Researcher: The target is a polymerase nucleotidyl transferase domain-containing protein from Clostridia, possibly just one domain of it: MSPNQKAIDIARLYVETLRKKNLPIKSVILFGSQARGDYESDSDIDVLVVTEKLDAKIREVILNEAFEISLDKDVVLIPLIYDLEKFESPLFRSGPLYQSISREGIIILAYPHFRG

The starting nanobody, numbered sequentially along its chain, is: QVQLVESGGGLVQAGGSLRLSCAVSGRISSAADMGWFRQAPGKEREFVATIIALLERTLYADSVKGRFTISRDTAKNMVFLQMNSLKIEDTALYYCAVLNPSAGYSETDPEKYDYWGQGTQVTVSS

Predicted starting complex, target first:
Amino acid sequence: MSPNQKAIDIARLYVETLRKKNLPIKSVILFGSQARGDYESDSDIDVLVVTEKLDAKIREVILNEAFEISLDKDVVLIPLIYDLEKFESPLFRSGPLYQSISREGIIILAYPHFRG
Amino acid sequence: QVQLVESGGGLVQAGGSLRLSCAVSGRISSAADMGWFRQAPGKEREFVATIIALLERTLYADSVKGRFTISRDTAKNMVFLQMNSLKIEDTALYYCAVLNPSAGYSETDPEKYDYWGQGTQVTVSS
Repeated sequence: MSPNQKAIDIARLYVETLRKKNLPIKSVILFGSQARGDYESDSDIDVLVVTEKLDAKIREVILNEAFEISLDKDVVLIPLIYDLEKFESPLFRSGPLYQSISREGIIILAYPHFRG
Repeated sequence: QVQLVESGGGLVQAGGSLRLSCAVSGRISSAADMGWFRQAPGKEREFVATIIALLERTLYADSVKGRFTISRDTAKNMVFLQMNSLKIEDTALYYCAVLNPSAGYSETDPEKYDYWGQGTQVTVSS
């Protein structure tokens, strides 16, 4: 029913570590059982990471930071990584993951600068 | 139960500015996409703007582009519409609305919005 506040706090920490690496992160969204509130004690923490551009180096840093937090906090933090092209694709925008996130996801990214 | 409450409307002279607010209460995700529509007397409800929450990506009707700005406060689940350089033809009842998650790219279609506020009146005088 209610989202897991501990998972939200961990996701916020993750965003801070990614920001310190100066990655072109556009959005980080908590989804899955932690966002729905139907999690188990050993449930994964699933986050969608949307980056303006994605290459092997950027992917490696995103994955490594999640791994480090997982070890430090004794959790399983799982990033799903999209670039803008994939995020804005018709397959994703009309698909079940987008619908699930729009329905029940929690936005974590702390950098909400607007462009008109 | 989901409620949307618009505020900030009123009477303003042409060339002036207003800022509309929309507070969302109930079980609506902060990742939900939101839009503004307006309806002038005798006219159909017209798309004004939408914001795609995940990227804060915006879309505007041609008639308001450059003058209106949609934005949101993720923490408070609020959406705003800053209206500058107002014209007499902007006079209308303004509604905020929540886009159906399955709408895809149909952000301009009012039938794709699941929840609506009761509206706030904006009246622009010469």

Modeller: All structures and effects here come from prediction rather than measurement, and real binding may differ.

Researcher: P101N in the binder's CDR3: keep or toss?

Modeller: Toss; predicted binding is far worse. Proline rests against the target's Q99, S102 and R103, whereas the asparagine mutant has no reliable placement on the target. The rigid ring may both supply packing and hold the loop in shape.

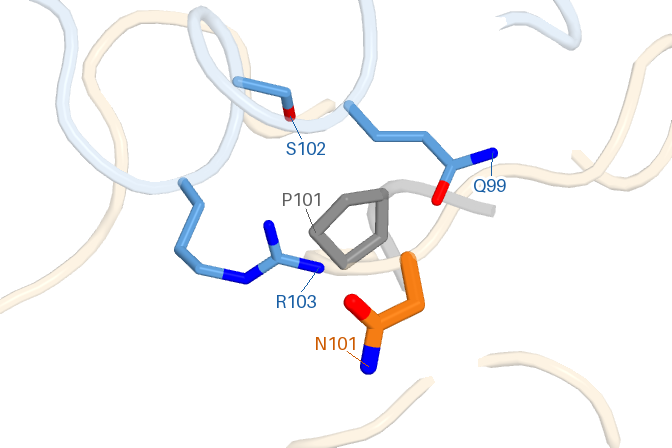
P101N overlaid on the earlier pose, with the old side chain gray, the new one orange and target Q99, S102 and R103 blue. The close-ups each come from a single predicted structure, whose polar contacts are dashed; the text counts only contacts that most of the models share.

Researcher: Does R27H, in CDR1, reduce the binder's hold on the target?

Modeller: Yes, the modelled hold is much weaker. Arginine only grazes the target's M1, yet with histidine no dependable complex emerges. Histidine is shorter and mostly uncharged, but so faint a contact doesn't explain the loss.

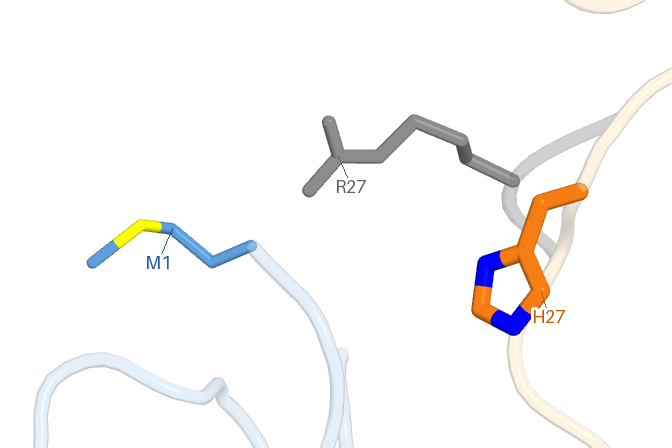
R27H beside target M1.

Researcher: Is S29D, also in CDR1, bad news for binding?

Modeller: Yes, very bad news in the prediction. Serine lies against the target's E104 and hydrogen-bonds to the backbone of its G105. With aspartate, the binding position becomes uncertain. A carboxylate cannot donate a hydrogen bond as the hydroxyl can, and E104 may repel it.

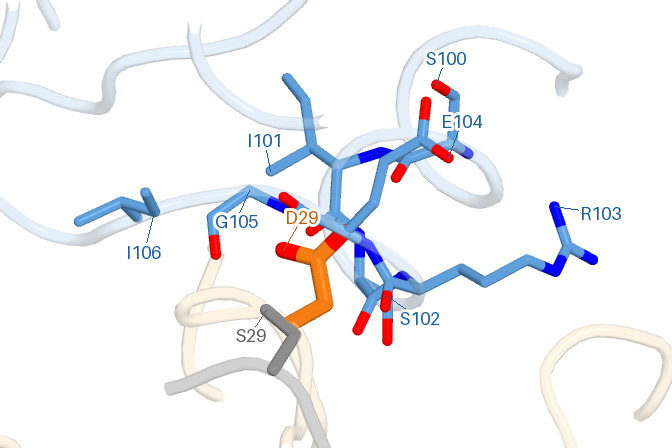
S29D overlaid on the earlier pose, with target residues S100 through I106.

Researcher: Does R57L, in CDR2, improve complementarity with the target?

Modeller: No, computed binding worsens sharply. Arginine just brushes the target's E88, and the leucine mutant cannot be placed with confidence. A positive charge near that glutamate may help, though the slight contact is thin evidence.

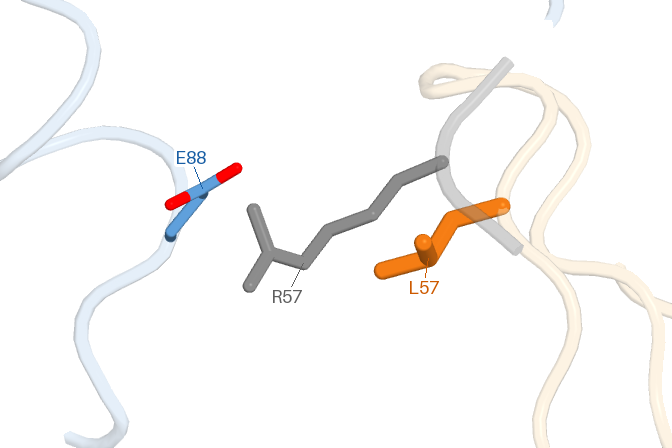
R57L beside target E88.

Researcher: Keep or toss D33Y, in CDR1?

Modeller: Toss; binding is expected to worsen. Aspartate hydrogen-bonds to the target's Y98, while tyrosine leaves the complex without a trustworthy arrangement. The bulky ring probably fits poorly where a short acid meets the target.

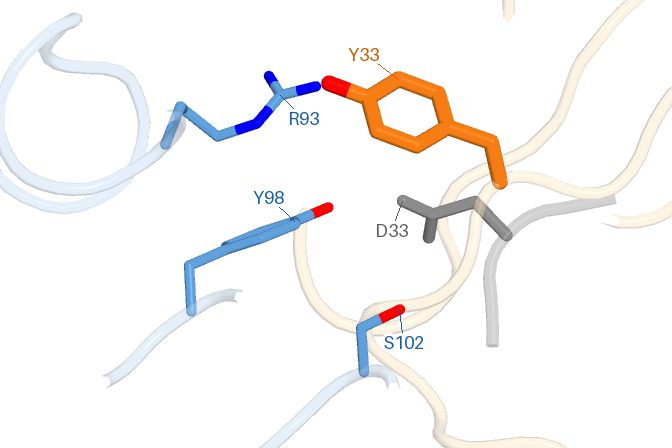
D33Y overlaid on the earlier pose, with target R93, Y98 and S102.

Researcher: Does A31V, in the same loop, loosen the hold?

Modeller: Yes, the predicted hold is greatly reduced. Alanine nestles against the target's I101 and I107, but the valine mutant finds no convincing position. Although these neighbours are hydrophobic, there may be no room for two extra methyl groups.

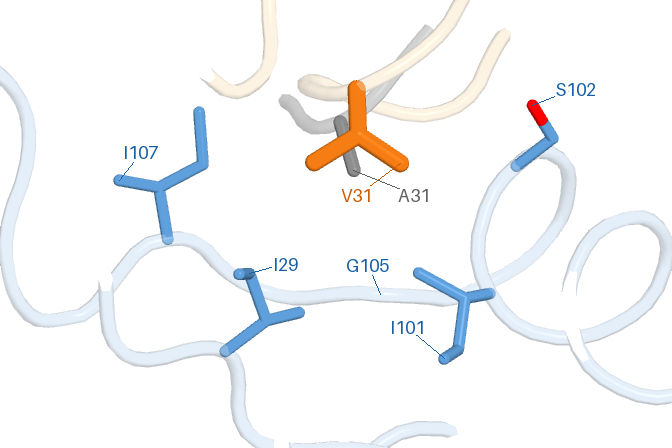
A31V with target I29, I101, S102, G105 and I107.

Researcher: Is I28T, in CDR1, bad news?

Modeller: No, it's good news for predicted binding. Neither isoleucine nor threonine makes lasting contact with the target. However, the binder's S29 gains hydrogen bonds to the backbone of target I101 and S102, and the binder's E56 now meets target H113. The smaller, polar residue may let the loop settle differently. I28T is carried forward as the best design so far.

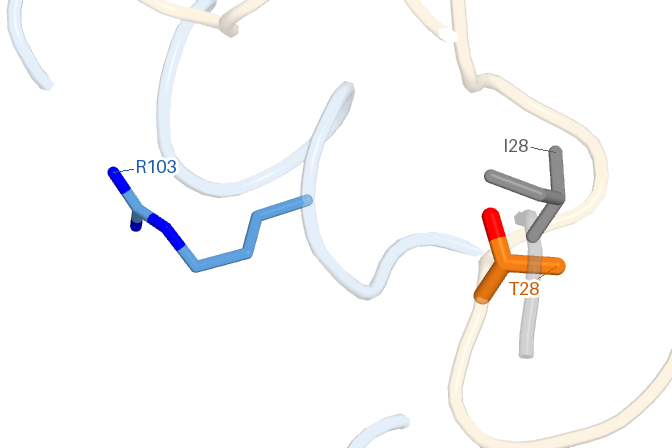
I28T near target R103.

Researcher: On that background, does G104S in CDR3 improve complementarity?

Modeller: Yes, modelled binding improves. Glycine offers only a backbone hydrogen bond to the target's R93. Serine hydrogen-bonds to both the backbone and side chain of R93 and packs against it. The binder's D33 also gains a salt bridge to R93, and its R57 no longer sits near that like charge, although its L54 loses contact with target F87. Better polar pairing around R93 plausibly explains the gain. The best design so far is now I28T/G104S.

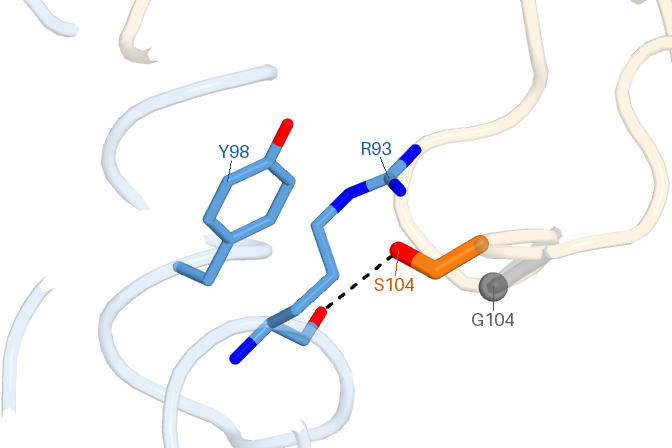
G104S with target R93 and Y98.

Researcher: S29P: keep or toss?

Modeller: Toss; computed binding worsens. Here serine hydrogen-bonds to the backbone of target I101, S102 and G105. Proline still lies against target R103 and E104, as serine does, but loses all those bonds. It has neither a hydroxyl nor a backbone NH to donate, so packing alone seems insufficient.

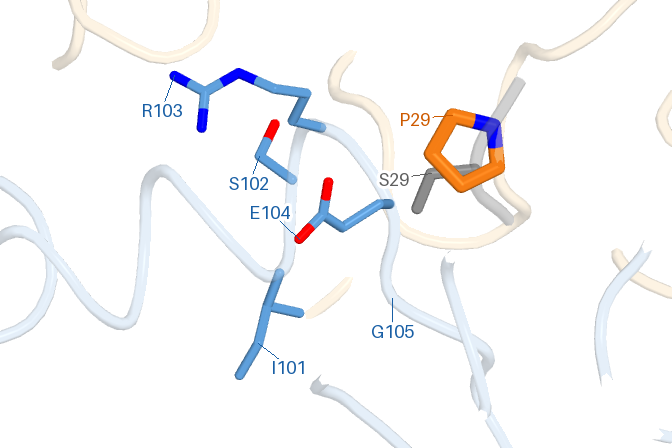
S29P with target residues I101 through G105.

Researcher: Does S29E reduce the hold?

Modeller: Yes, the expected hold drops steeply. Serine's backbone-directed hydrogen bonds and packing give way to a complex with no reliable geometry. Like aspartate, glutamate brings negative charge toward the target's E104, and its extra length evidently offers no remedy.

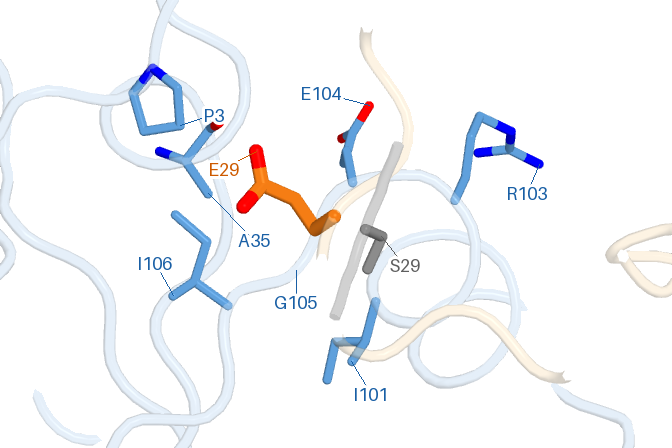
S29E overlaid on the earlier pose, with nearby target residues including I101, R103, E104 and G105.

Researcher: Is S30N, next along CDR1, bad news?

Modeller: No, the prediction is good news. Serine hydrogen-bonds to the backbone of target I107. Asparagine keeps that bond, packs against target I106 and I107, and adds a backbone-to-backbone hydrogen bond with target G105. The binder's L54 regains target F87, while its S29 loses touch with target R103. The larger amide seems to seat the loop more fully along this strand. I28T/G104S/S30N becomes the best design so far.

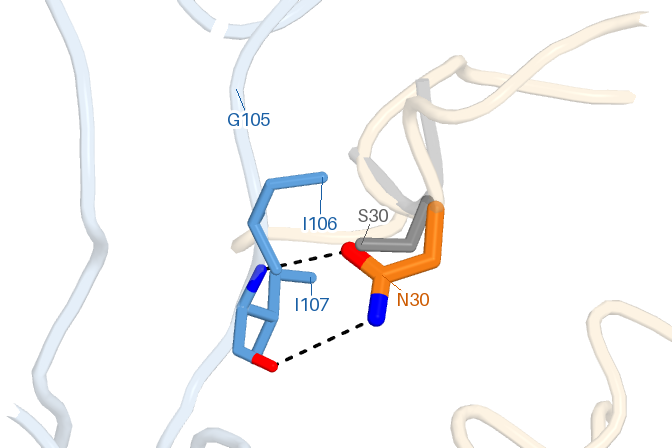
S30N with target G105, I106 and I107.

Researcher: Does R57K improve complementarity?

Modeller: No, predicted binding is about the same. Arginine now forms a salt bridge with the target's E88, whereas lysine makes no persistent contact. That bridge therefore looks dispensable. Given the leucine result, a positive or at least polar side chain may be what matters. Arginine stays.

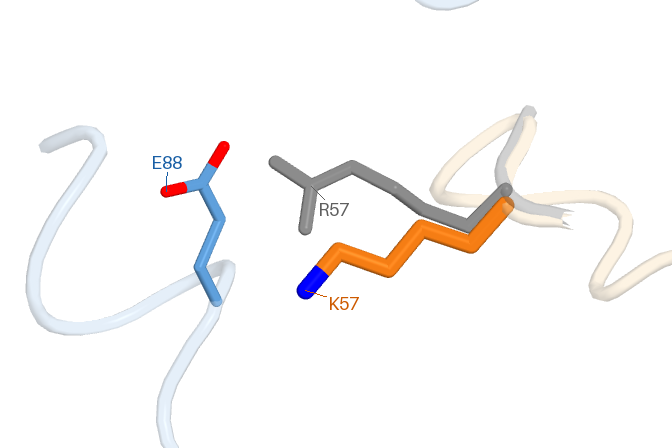
R57K beside target E88.

Researcher: D33Y again, on the best design so far: keep or toss?

Modeller: Toss; modelled binding is far worse. Aspartate now has a salt bridge to target R93 as well as its hydrogen bond to target Y98. Tyrosine again yields no credible placement. Losing that charge pair may add to the cost of its bulk.

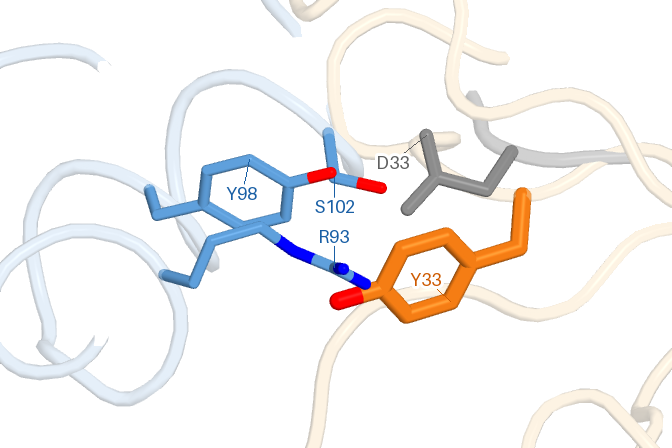
D33Y overlaid on the preceding design's pose, with target R93, Y98 and S102.

Researcher: Does A53Q, in CDR2, weaken the hold?

Modeller: Yes, the computed hold is reduced. Alanine and glutamine both only skim the target's I107, but the binder's framework residue T74 loses its packing on that isoleucine. The longer side chain may nudge its neighbours out of place without adding anything useful.

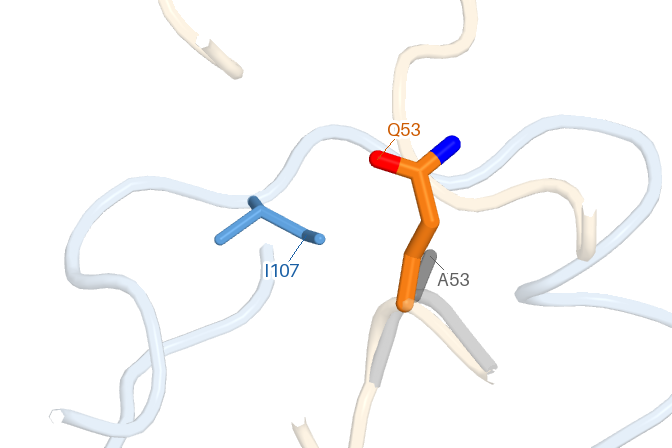
A53Q beside target I107.

Researcher: Is S102A, in the binder's CDR3, bad news?

Modeller: No, it's predicted to be neither good nor bad. Serine and alanine each make only glancing contact with the target's Q99, so the hydroxyl appears to contribute little. Serine is retained.

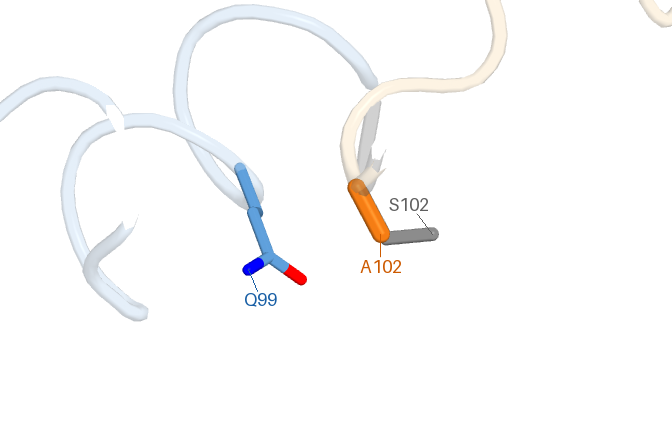
Binder S102A beside target Q99.

Researcher: Does S29V improve complementarity?

Modeller: No, binding is expected to be much worse. Serine packs on target E104 and hydrogen-bonds to the backbone of target G105, but valine makes no stable contact. The binder also loses the R57 salt bridge to target E88 and the T74 packing on target I107. Since valine and proline are uncharged, repulsion cannot explain every loss here. The common thread seems to be the missing small hydroxyl side chain.

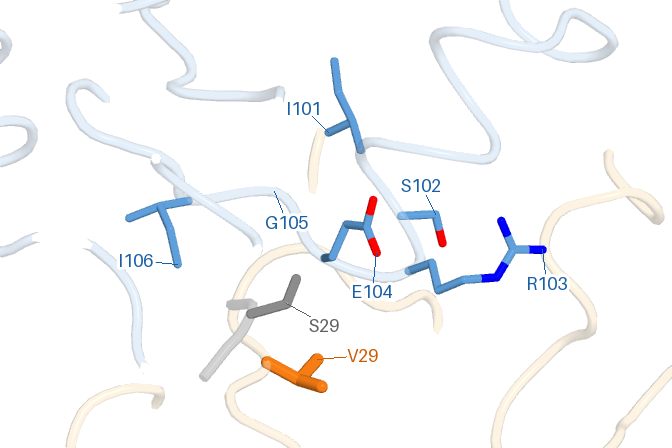
S29V with target residues I101 through I106.

Researcher: I52E, in CDR2: keep or toss?

Modeller: Toss; predicted binding falls a long way. Isoleucine packs on the target's R93, and glutamate forms a salt bridge with it instead. But the binder's D33 loses its own bridge to R93, its A31 leaves target I101, and its L54 leaves target F92. Binder S29 gains a hydrogen bond to the backbone of target R103, and binder L55 reaches target L84, without making up the difference. The new acid probably competes with D33 and disturbs the hydrophobic packing nearby.

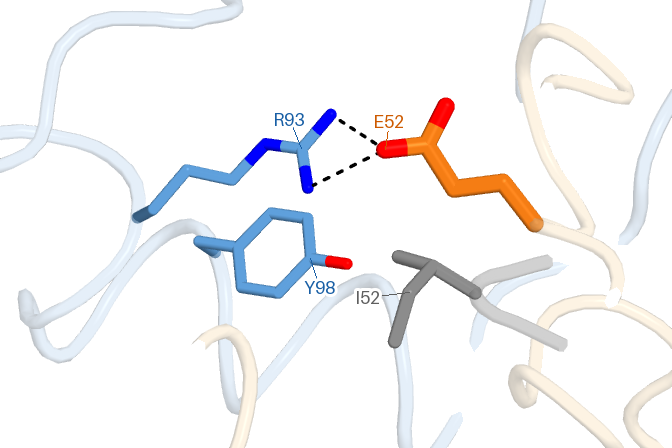
I52E with target R93 and Y98.

Researcher: Which design comes out best overall?

Modeller: I28T/S30N/G104S, with a confidently modelled interface and far better predicted binding than the start: QVQLVESGGGLVQAGGSLRLSCAVSGRTSNAADMGWFRQAPGKEREFVATIIALLERTLYADSVKGRFTISRDTAKNMVFLQMNSLKIEDTALYYCAVLNPSASYSETDPEKYDYWGQGTQVTVSS

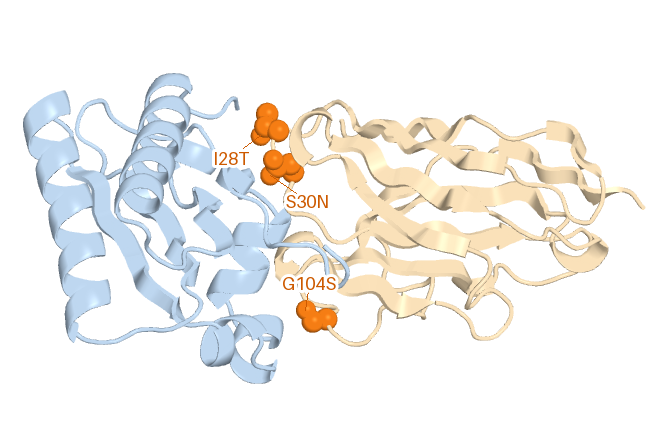
The final complex, with the target pale blue, the binder pale orange and side chains that differ from the start as orange spheres.

Researcher: What does this target want from a binder?

Modeller: Along the target's E104 to I107, the predictions favor small or polar CDR1 residues: serine at 29 and asparagine at 30 to hydrogen-bond with the backbone, and alanine at 31 against the isoleucines. Threonine suits binder position 28, and R27 ends up bonding to the backbone of target S102 and R103.

Around target R93, they favor aspartate at binder position 33, serine at 104 and hydrophobic isoleucine at 52. Binder Y105 and E107 also engage that arginine, while binder L54 covers a hydrophobic patch including target F87, F92, Y98 and I101, though these three binder positions are untested. Proline is preferred at binder position 101, against target Q99 and R103, and either arginine or lysine serves at 57, near target E88.

The predictions argue against extra bulk at binder positions 31, 33 and 53, acidic or nonpolar replacements at 29, histidine at 27, leucine at 57, asparagine at 101, and an acid at 52, whose new salt bridge comes at the expense of existing contacts.